Client: My target is a bacterial DNA-binding response regulator: MLLDLGLPDLDGITVIKRIREWSQVPIIVLSVREREDDKVAALDAGADDYLSKPFGVGELLARIRAALRRSLQEIPEPLFISNDLQVDLTSRRVTVGGIEIALTPTEYDILRLLVVHAGKVLIHRQILKQVWGSAYLEQPHVLRVNISNLRRKLESDPSRPQHIITEPGVGYRLRCAAPAGVPNGA

My starting design is an 87-residue minibinder: QPRLRISHFDFELSSGNRVDIWLISDEDSDDIIILALRFRRRRGVSASEEDEEEVARLALEALQSFSGFDEDEEEARRILRRFLGLQ

Where do they meet?

Consultant: All structures and outcomes here are computed, not measured. The binder's third strand and the preceding loop form backbone hydrogen bonds with target Pro26, Ile28, Leu30 and Val32. Its first helix lies against a target helix bearing hydrophobic Leu61, Ile64 and Leu68 and positively charged Arg65 and Arg69.

Client: Take Asp30→Glu/Asp31→Pro/Ile34→Glu/Glu52→Gln. In order, the original binder residues contact target Lys53, Val32, Gly12 with Val15, and Arg65 with Leu68 and Arg69.

Consultant: This variant is strongly disfavored by the calculation and has no reliable placement. Proline cannot donate a backbone hydrogen bond, and Glu34 brings charge to a nonpolar patch. Either could be responsible.

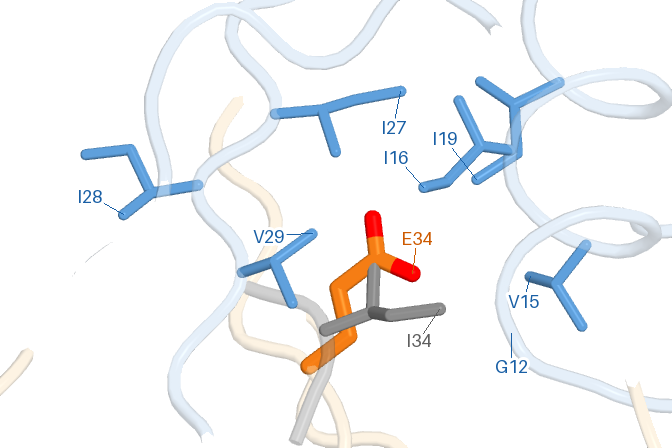
Ile34→Glu overlaid on the earlier pose near target Gly12 and Val15, with the old side chain gray, the new orange and target residues blue. The close-ups each come from a single predicted structure, whose polar contacts are dashed; the text follows the consensus of the predictions, so the two can differ.

Client: What about Leu35→Tyr alone? The leucine pairs with target Ile28 and nestles against that residue and Ile64.

Consultant: The predicted effect is strongly negative. No convincing complex emerges, perhaps because tyrosine is too bulky for the space between the target's strand and helix.

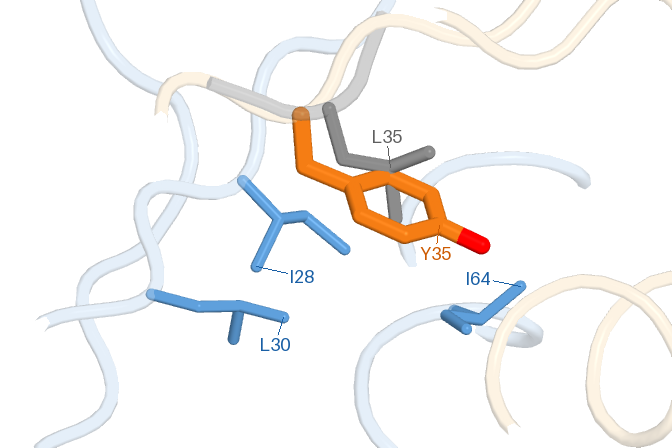
Leu35→Tyr beside target Ile28, Leu30 and Ile64.

Client: And Ile32→Glu? This strand residue rests against target Arg33.

Consultant: It is computed to be favorable and becomes the incumbent, the design that subsequent mutations build on. Glu32 contacts target Val29 and Ser31. A polar side chain may suit this end of the strand, though no salt bridge to target Arg33 appears.

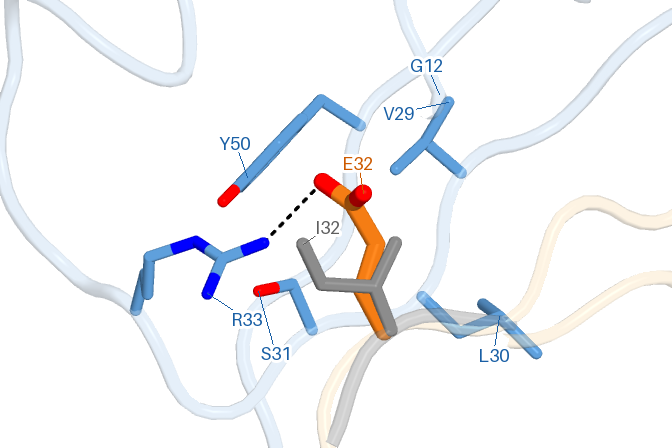
Ile32→Glu with target Val29, Ser31 and Arg33.

Client: How does Leu37→Val fare? The leucine's backbone pairs with target Pro26.

Consultant: The calculation disfavors it. The pairing survives, but binder Ala47 loses contact with target Leu72. A shorter side chain may support the neighboring packing less well.

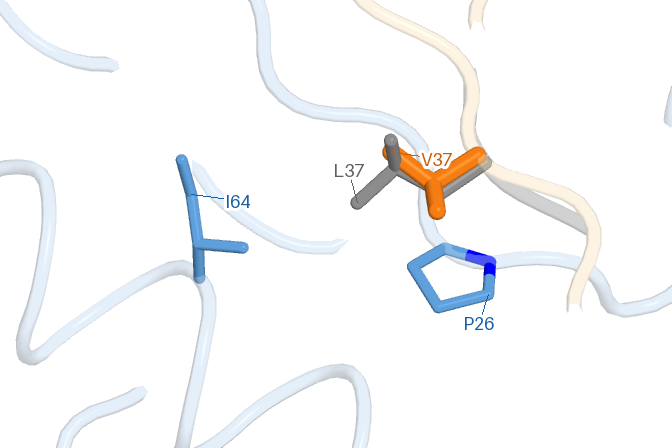
Leu37→Val near target Pro26 and Ile64.

Client: What of Leu4→Val, in the first strand, where leucine touches target Leu5?

Consultant: The predicted effect is neutral, so the incumbent stays. Val4 meets target Leu10 instead, and binder Pro2 reaches target Asp9, suggesting an adaptable edge of the interface.

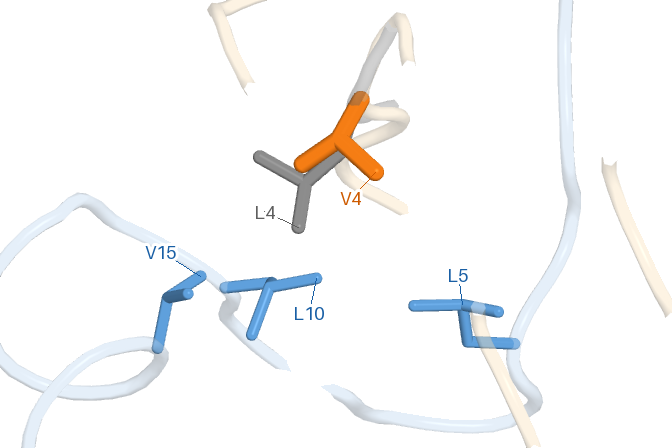
Leu4→Val among target Leu5, Leu10 and Val15.

Client: And Arg38→Trp? This third-strand arginine leans on target Val25.

Consultant: The calculation shows no real preference, and arginine stays. Tryptophan touches the same valine, so its ring apparently adds little.

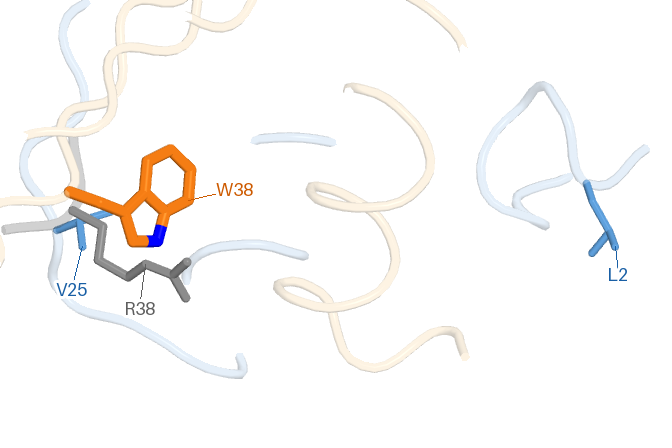
Arg38→Trp beside target Leu2 and Val25.

Client: Consider Leu37→Trp/Glu53→Tyr/Arg57→Phe/Leu60→Trp. Leu37 pairs with target Pro26. On the binder helix, Glu53 forms a salt bridge with target Arg65, Arg57 grazes target Leu61, and Leu60 covers target Val57 and Leu61.

Consultant: This is computed to be highly unfavorable, with no dependable binding pose. The aromatic rings may overcrowd the interface, and Tyr53 cannot keep the salt bridge, but their effects are inseparable.

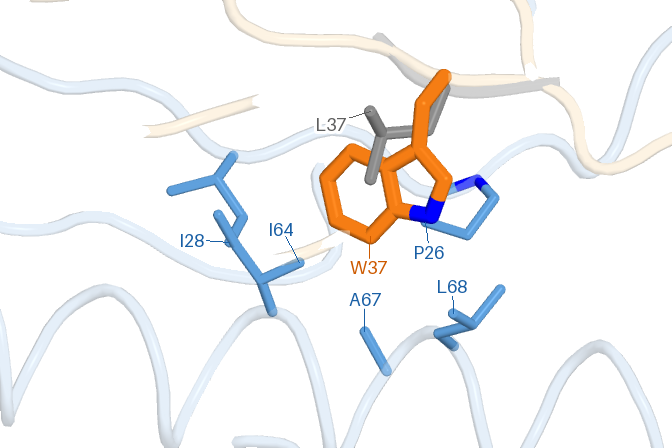
Leu37→Trp with target Pro26, Ile64 and Leu68.

Client: What about Gln1→His/Glu52→Leu/Glu53→Asp/Arg81→Glu? Gln1 and Arg81 lack stable target contacts. Glu52 touches target Leu68 and bridges to Arg69, while Glu53 bridges to target Arg65.

Consultant: The calculation favors this variant, making it the incumbent. Leu52 lies against target Leu68 and Arg69, Asp53 keeps its bridge, and His1 brushes target Pro8 and Asp9. Binder Glu49 takes over the bridge to target Arg69, and binder Leu37 gains target Leu68. Hydrophobic packing may improve without sacrificing charge pairing, though no mutation is isolated.

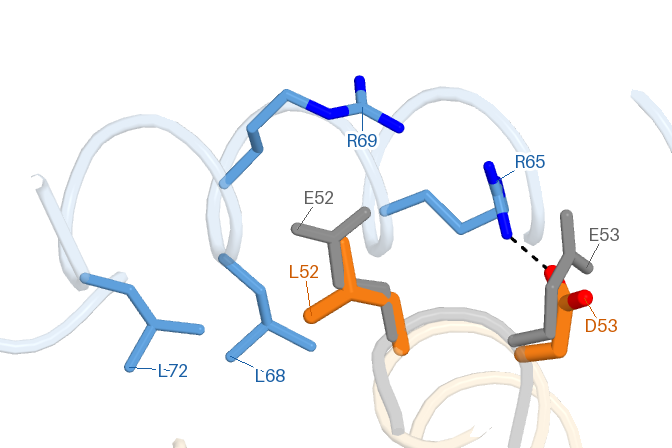
Glu52→Leu/Glu53→Asp facing target Arg65, Leu68 and Arg69.

Client: And Pro2→His/Asp30→Phe/Leu52→Glu/Glu81→Arg? Pro2 skims target Pro8 and Asp9, Asp30 bonds to target Lys53, Leu52 meets target Leu68 and Arg69, and Glu81 has no steady partner.

Consultant: The predicted result is essentially unchanged, so none is kept. Phe30 retains the hydrogen bond, which uses its backbone. Glu52 regains the bridge to target Arg69 as binder Glu49 loses it, and binder Ile6 pairs with target Met1. Gains and losses may cancel.

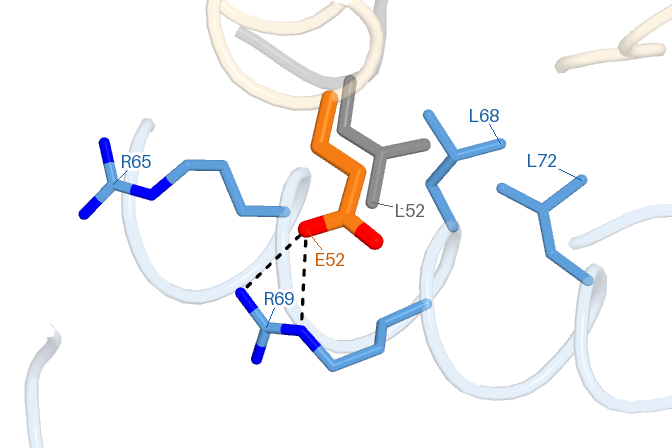
Leu52→Glu near target Leu68 and Arg69.

Client: Take Ile24→Val/Asp31→Ala/Glu32→Gln/Ala47→Gly. Ile24 and Ala47 lightly touch target Val15 and Leu72, respectively. Asp31 pairs with and rests on target Val32, and Glu32 contacts target Val29 and Ser31.

Consultant: The predicted effect is negative. Val24 sits against target Val15 and Gln32 adds a hydrogen bond to target Gly12, but Ala31 keeps only its backbone pairing. Lost packing or negative charge may outweigh the additions.

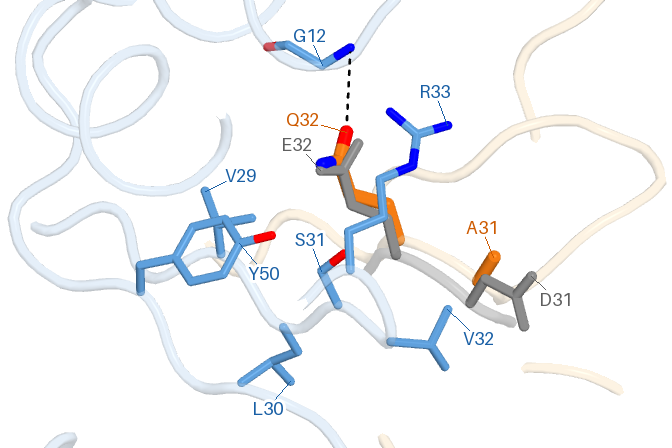
Glu32→Gln/Asp31→Ala with target Gly12, Ser31 and Val32.

Client: How about Ser14→Glu/Arg38→Asp/Ser46→Arg/Arg77→Glu? Only Arg38 has a consistent contact, with target Val25.

Consultant: The predicted effect is positive, and this becomes the incumbent. Asp38 still touches target Val25, and Glu77, in the second helix, just reaches target Asp4. The contacts do not explain the gain, though the binder's more negative charge might contribute.

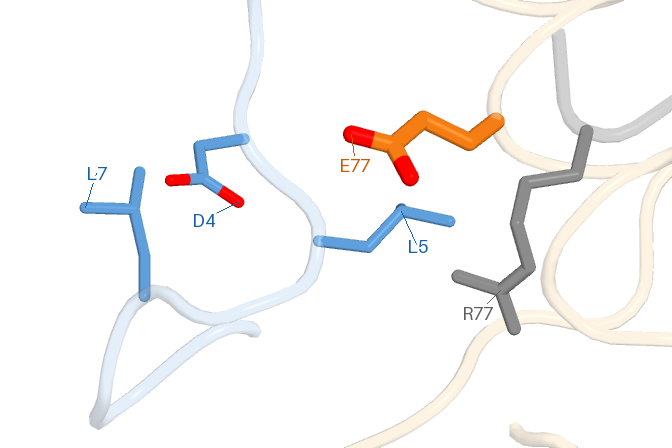
Arg77→Glu near target Asp4, Leu5 and Leu7.

Client: And His1→Gln/Asp30→Pro/Asp38→Arg/Leu52→Glu? These currently contact target Gly6, Lys53, Val25, and Leu68 with Arg69, respectively.

Consultant: The calculation heavily disfavors it. Gln1 and Pro30 make no lasting contact, and binder Asp31 loses its backbone bond to target Val32. Proline may distort this loop, since phenylalanine there, also alongside Glu52, is tolerated. The other mutations could share the blame.

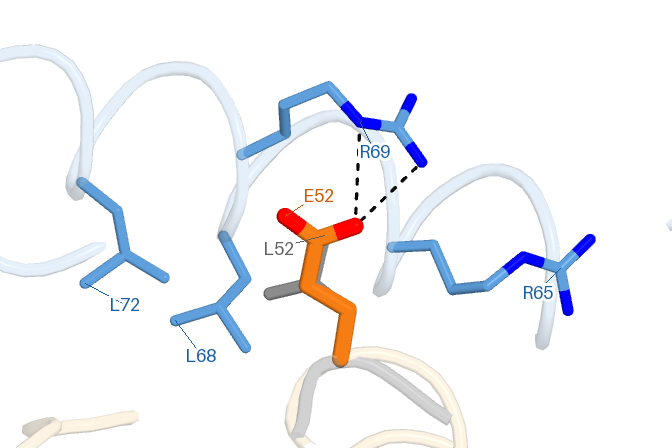
Leu52→Glu opposite target Arg65, Leu68 and Arg69.

Client: What of Glu32→Asp/Asp38→Arg/Glu49→Asp/Asp53→Glu? Glu32 touches target Val29 and Ser31, and Asp38 target Val25. Glu49 bridges to target Arg65 and Arg69, and Asp53 to the former.

Consultant: It is computed to be unfavorable. Asp32 bonds to target Ser31 and Arg33, and Glu53 keeps its bridge, but Asp49 reaches only target Arg69. Shortening residue 49 or restoring Arg38 may cost more than the new bonds supply.

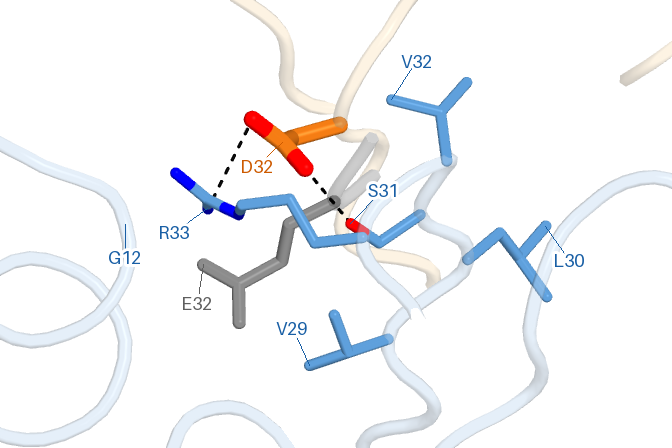
Glu32→Asp beside target Ser31 and Arg33.

Client: Consider Leu35→Phe/Arg41→Val/Arg46→Gln/Asp53→Phe. Leu35 pairs with target Ile28 and touches Ile64, Asp53 bridges to target Arg65, and neither loop arginine has a regular partner.

Consultant: The predicted effect is large and negative. Phe35 keeps its backbone bond but trades target Ile64 for Ile28 and Leu30, while Phe53 loses the salt bridge. Together with the tyrosine variant, this suggests that rings fit poorly at binder position 35.

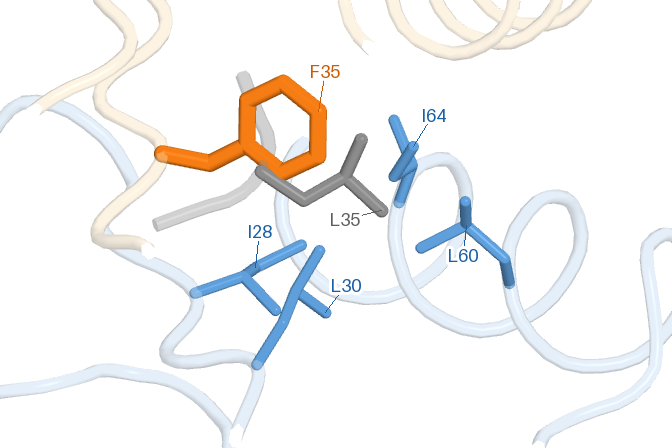
Leu35→Phe among target Ile28, Leu30 and Ile64.

Client: And His1→Gln/Ile33→Leu/Glu49→Asp/Asp53→Glu? His1 touches target Gly6 and Ile33 pairs with target Leu30. Both acids bridge to target Arg65, and Glu49 also to Arg69.

Consultant: This is disfavored by the calculation. Leu33 adds packing against target Leu30, but Asp49 loses its bridges and only grazes target Arg69. Again, glutamate's reach may matter there.

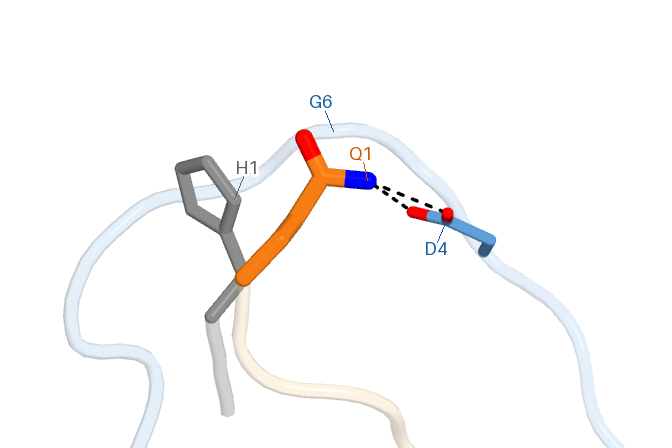
His1→Gln near target Asp4 and Gly6, with the old binder overlaid on the new pose.

Client: What about Pro2→Val/Asp30→Asn/Asp53→Glu/Leu63→Glu? Their respective target partners are Leu10, Lys53, Arg65 and Leu30.

Consultant: The combination is computed to be unfavorable. Asn30 and Glu53 preserve their bonds, but Val2 scarcely reaches target Leu10. Glu63 puts a charge against hydrophobic target Leu30, a plausible cost.

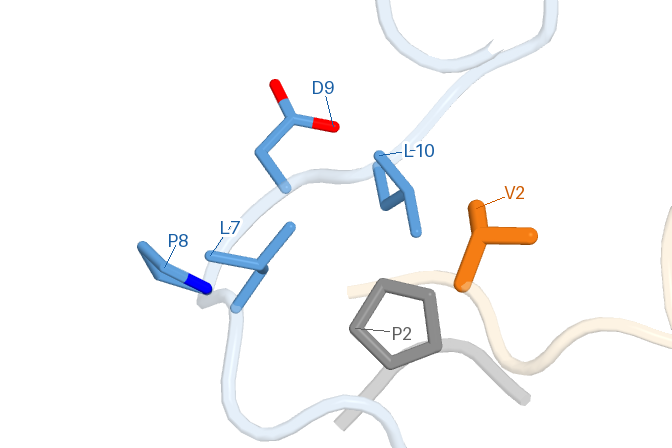
Pro2→Val beside target Pro8, Asp9 and Leu10.

Client: And Leu37→Val/Arg41→Tyr/Glu49→Trp/Leu86→Trp? Leu37 contacts target Pro26 and Leu68, and Glu49 bridges to target Arg65 and Arg69. Loop residues Arg41 and Leu86 have no persistent target contact.

Consultant: The predicted effect is negative. Tyr41 gains target Leu72 and Trp86 gains target Leu5 and Arg18, but Trp49 merely rests on target Arg69. The lost bridges and Val37, already disfavored alone, probably outweigh the added contacts.

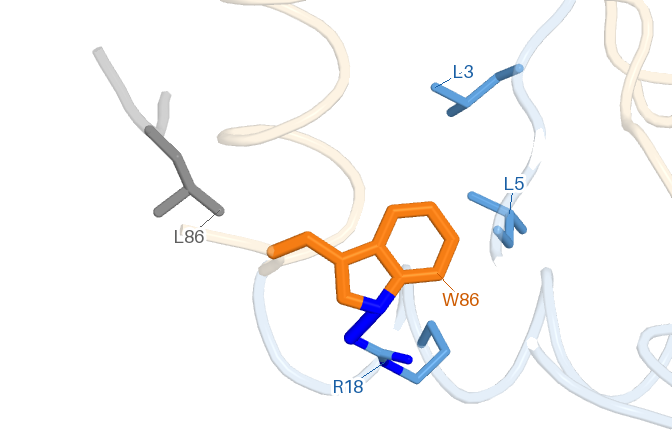
Leu86→Trp near target Leu5 and Arg18, with the old binder overlaid on the new pose.

Client: Which design comes out best overall?

Consultant: The incumbent carrying Gln1→His/Ser14→Glu/Ile32→Glu/Arg38→Asp/Ser46→Arg/Glu52→Leu/Glu53→Asp/Arg77→Glu/Arg81→Glu. The calculation strongly favors it over the start, and its interface is confidently predicted.

Its sequence is: HPRLRISHFDFELESGNRVDIWLISDEDSDDEIILALDFRRRRGVRASEEDLDEVARLALEALQSFSGFDEDEEEAERILERFLGLQ

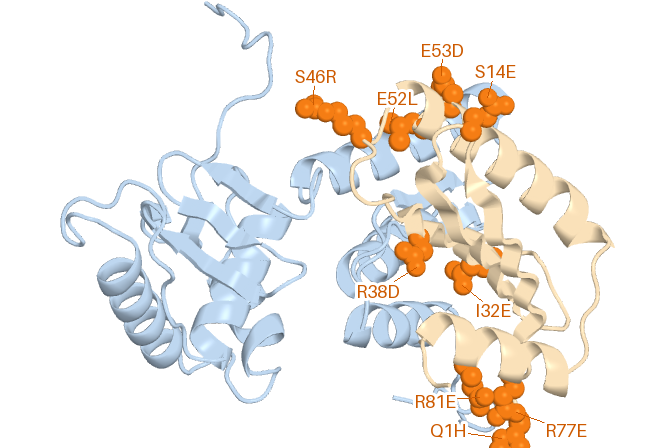
The final complex, with the target pale blue, the binder pale orange and side chains that differ from the start as orange spheres.

Client: So what does this target want from a binder?

Consultant: The predictions favor a strand pairing through the backbones of binder residues 31, 33, 35 and 37. Single mutations support glutamate over isoleucine at 32, leucine over tyrosine at 35, and leucine over valine at 37. The favored design also keeps nonpolar Ile34 against target Gly12 and Val15.

Alongside that strand, they favor a helix with a hydrophobic face, formed by binder Leu52, Val55, Ala56, Leu60 and Leu63, covering target Leu30, Leu61, Ile64 and Leu68. Acids at its edge, Glu49 and Asp53, meet target Arg65 and Arg69. These preferences come from grouped mutations and modelled contacts, so they are less certain, and position 52 can also accommodate glutamate.

The predictions argue against aromatic rings at binder position 35 and, more tentatively, against proline at 30 or 31, charge at 34 or 63, replacing Glu49, and crowding the interface with several large rings.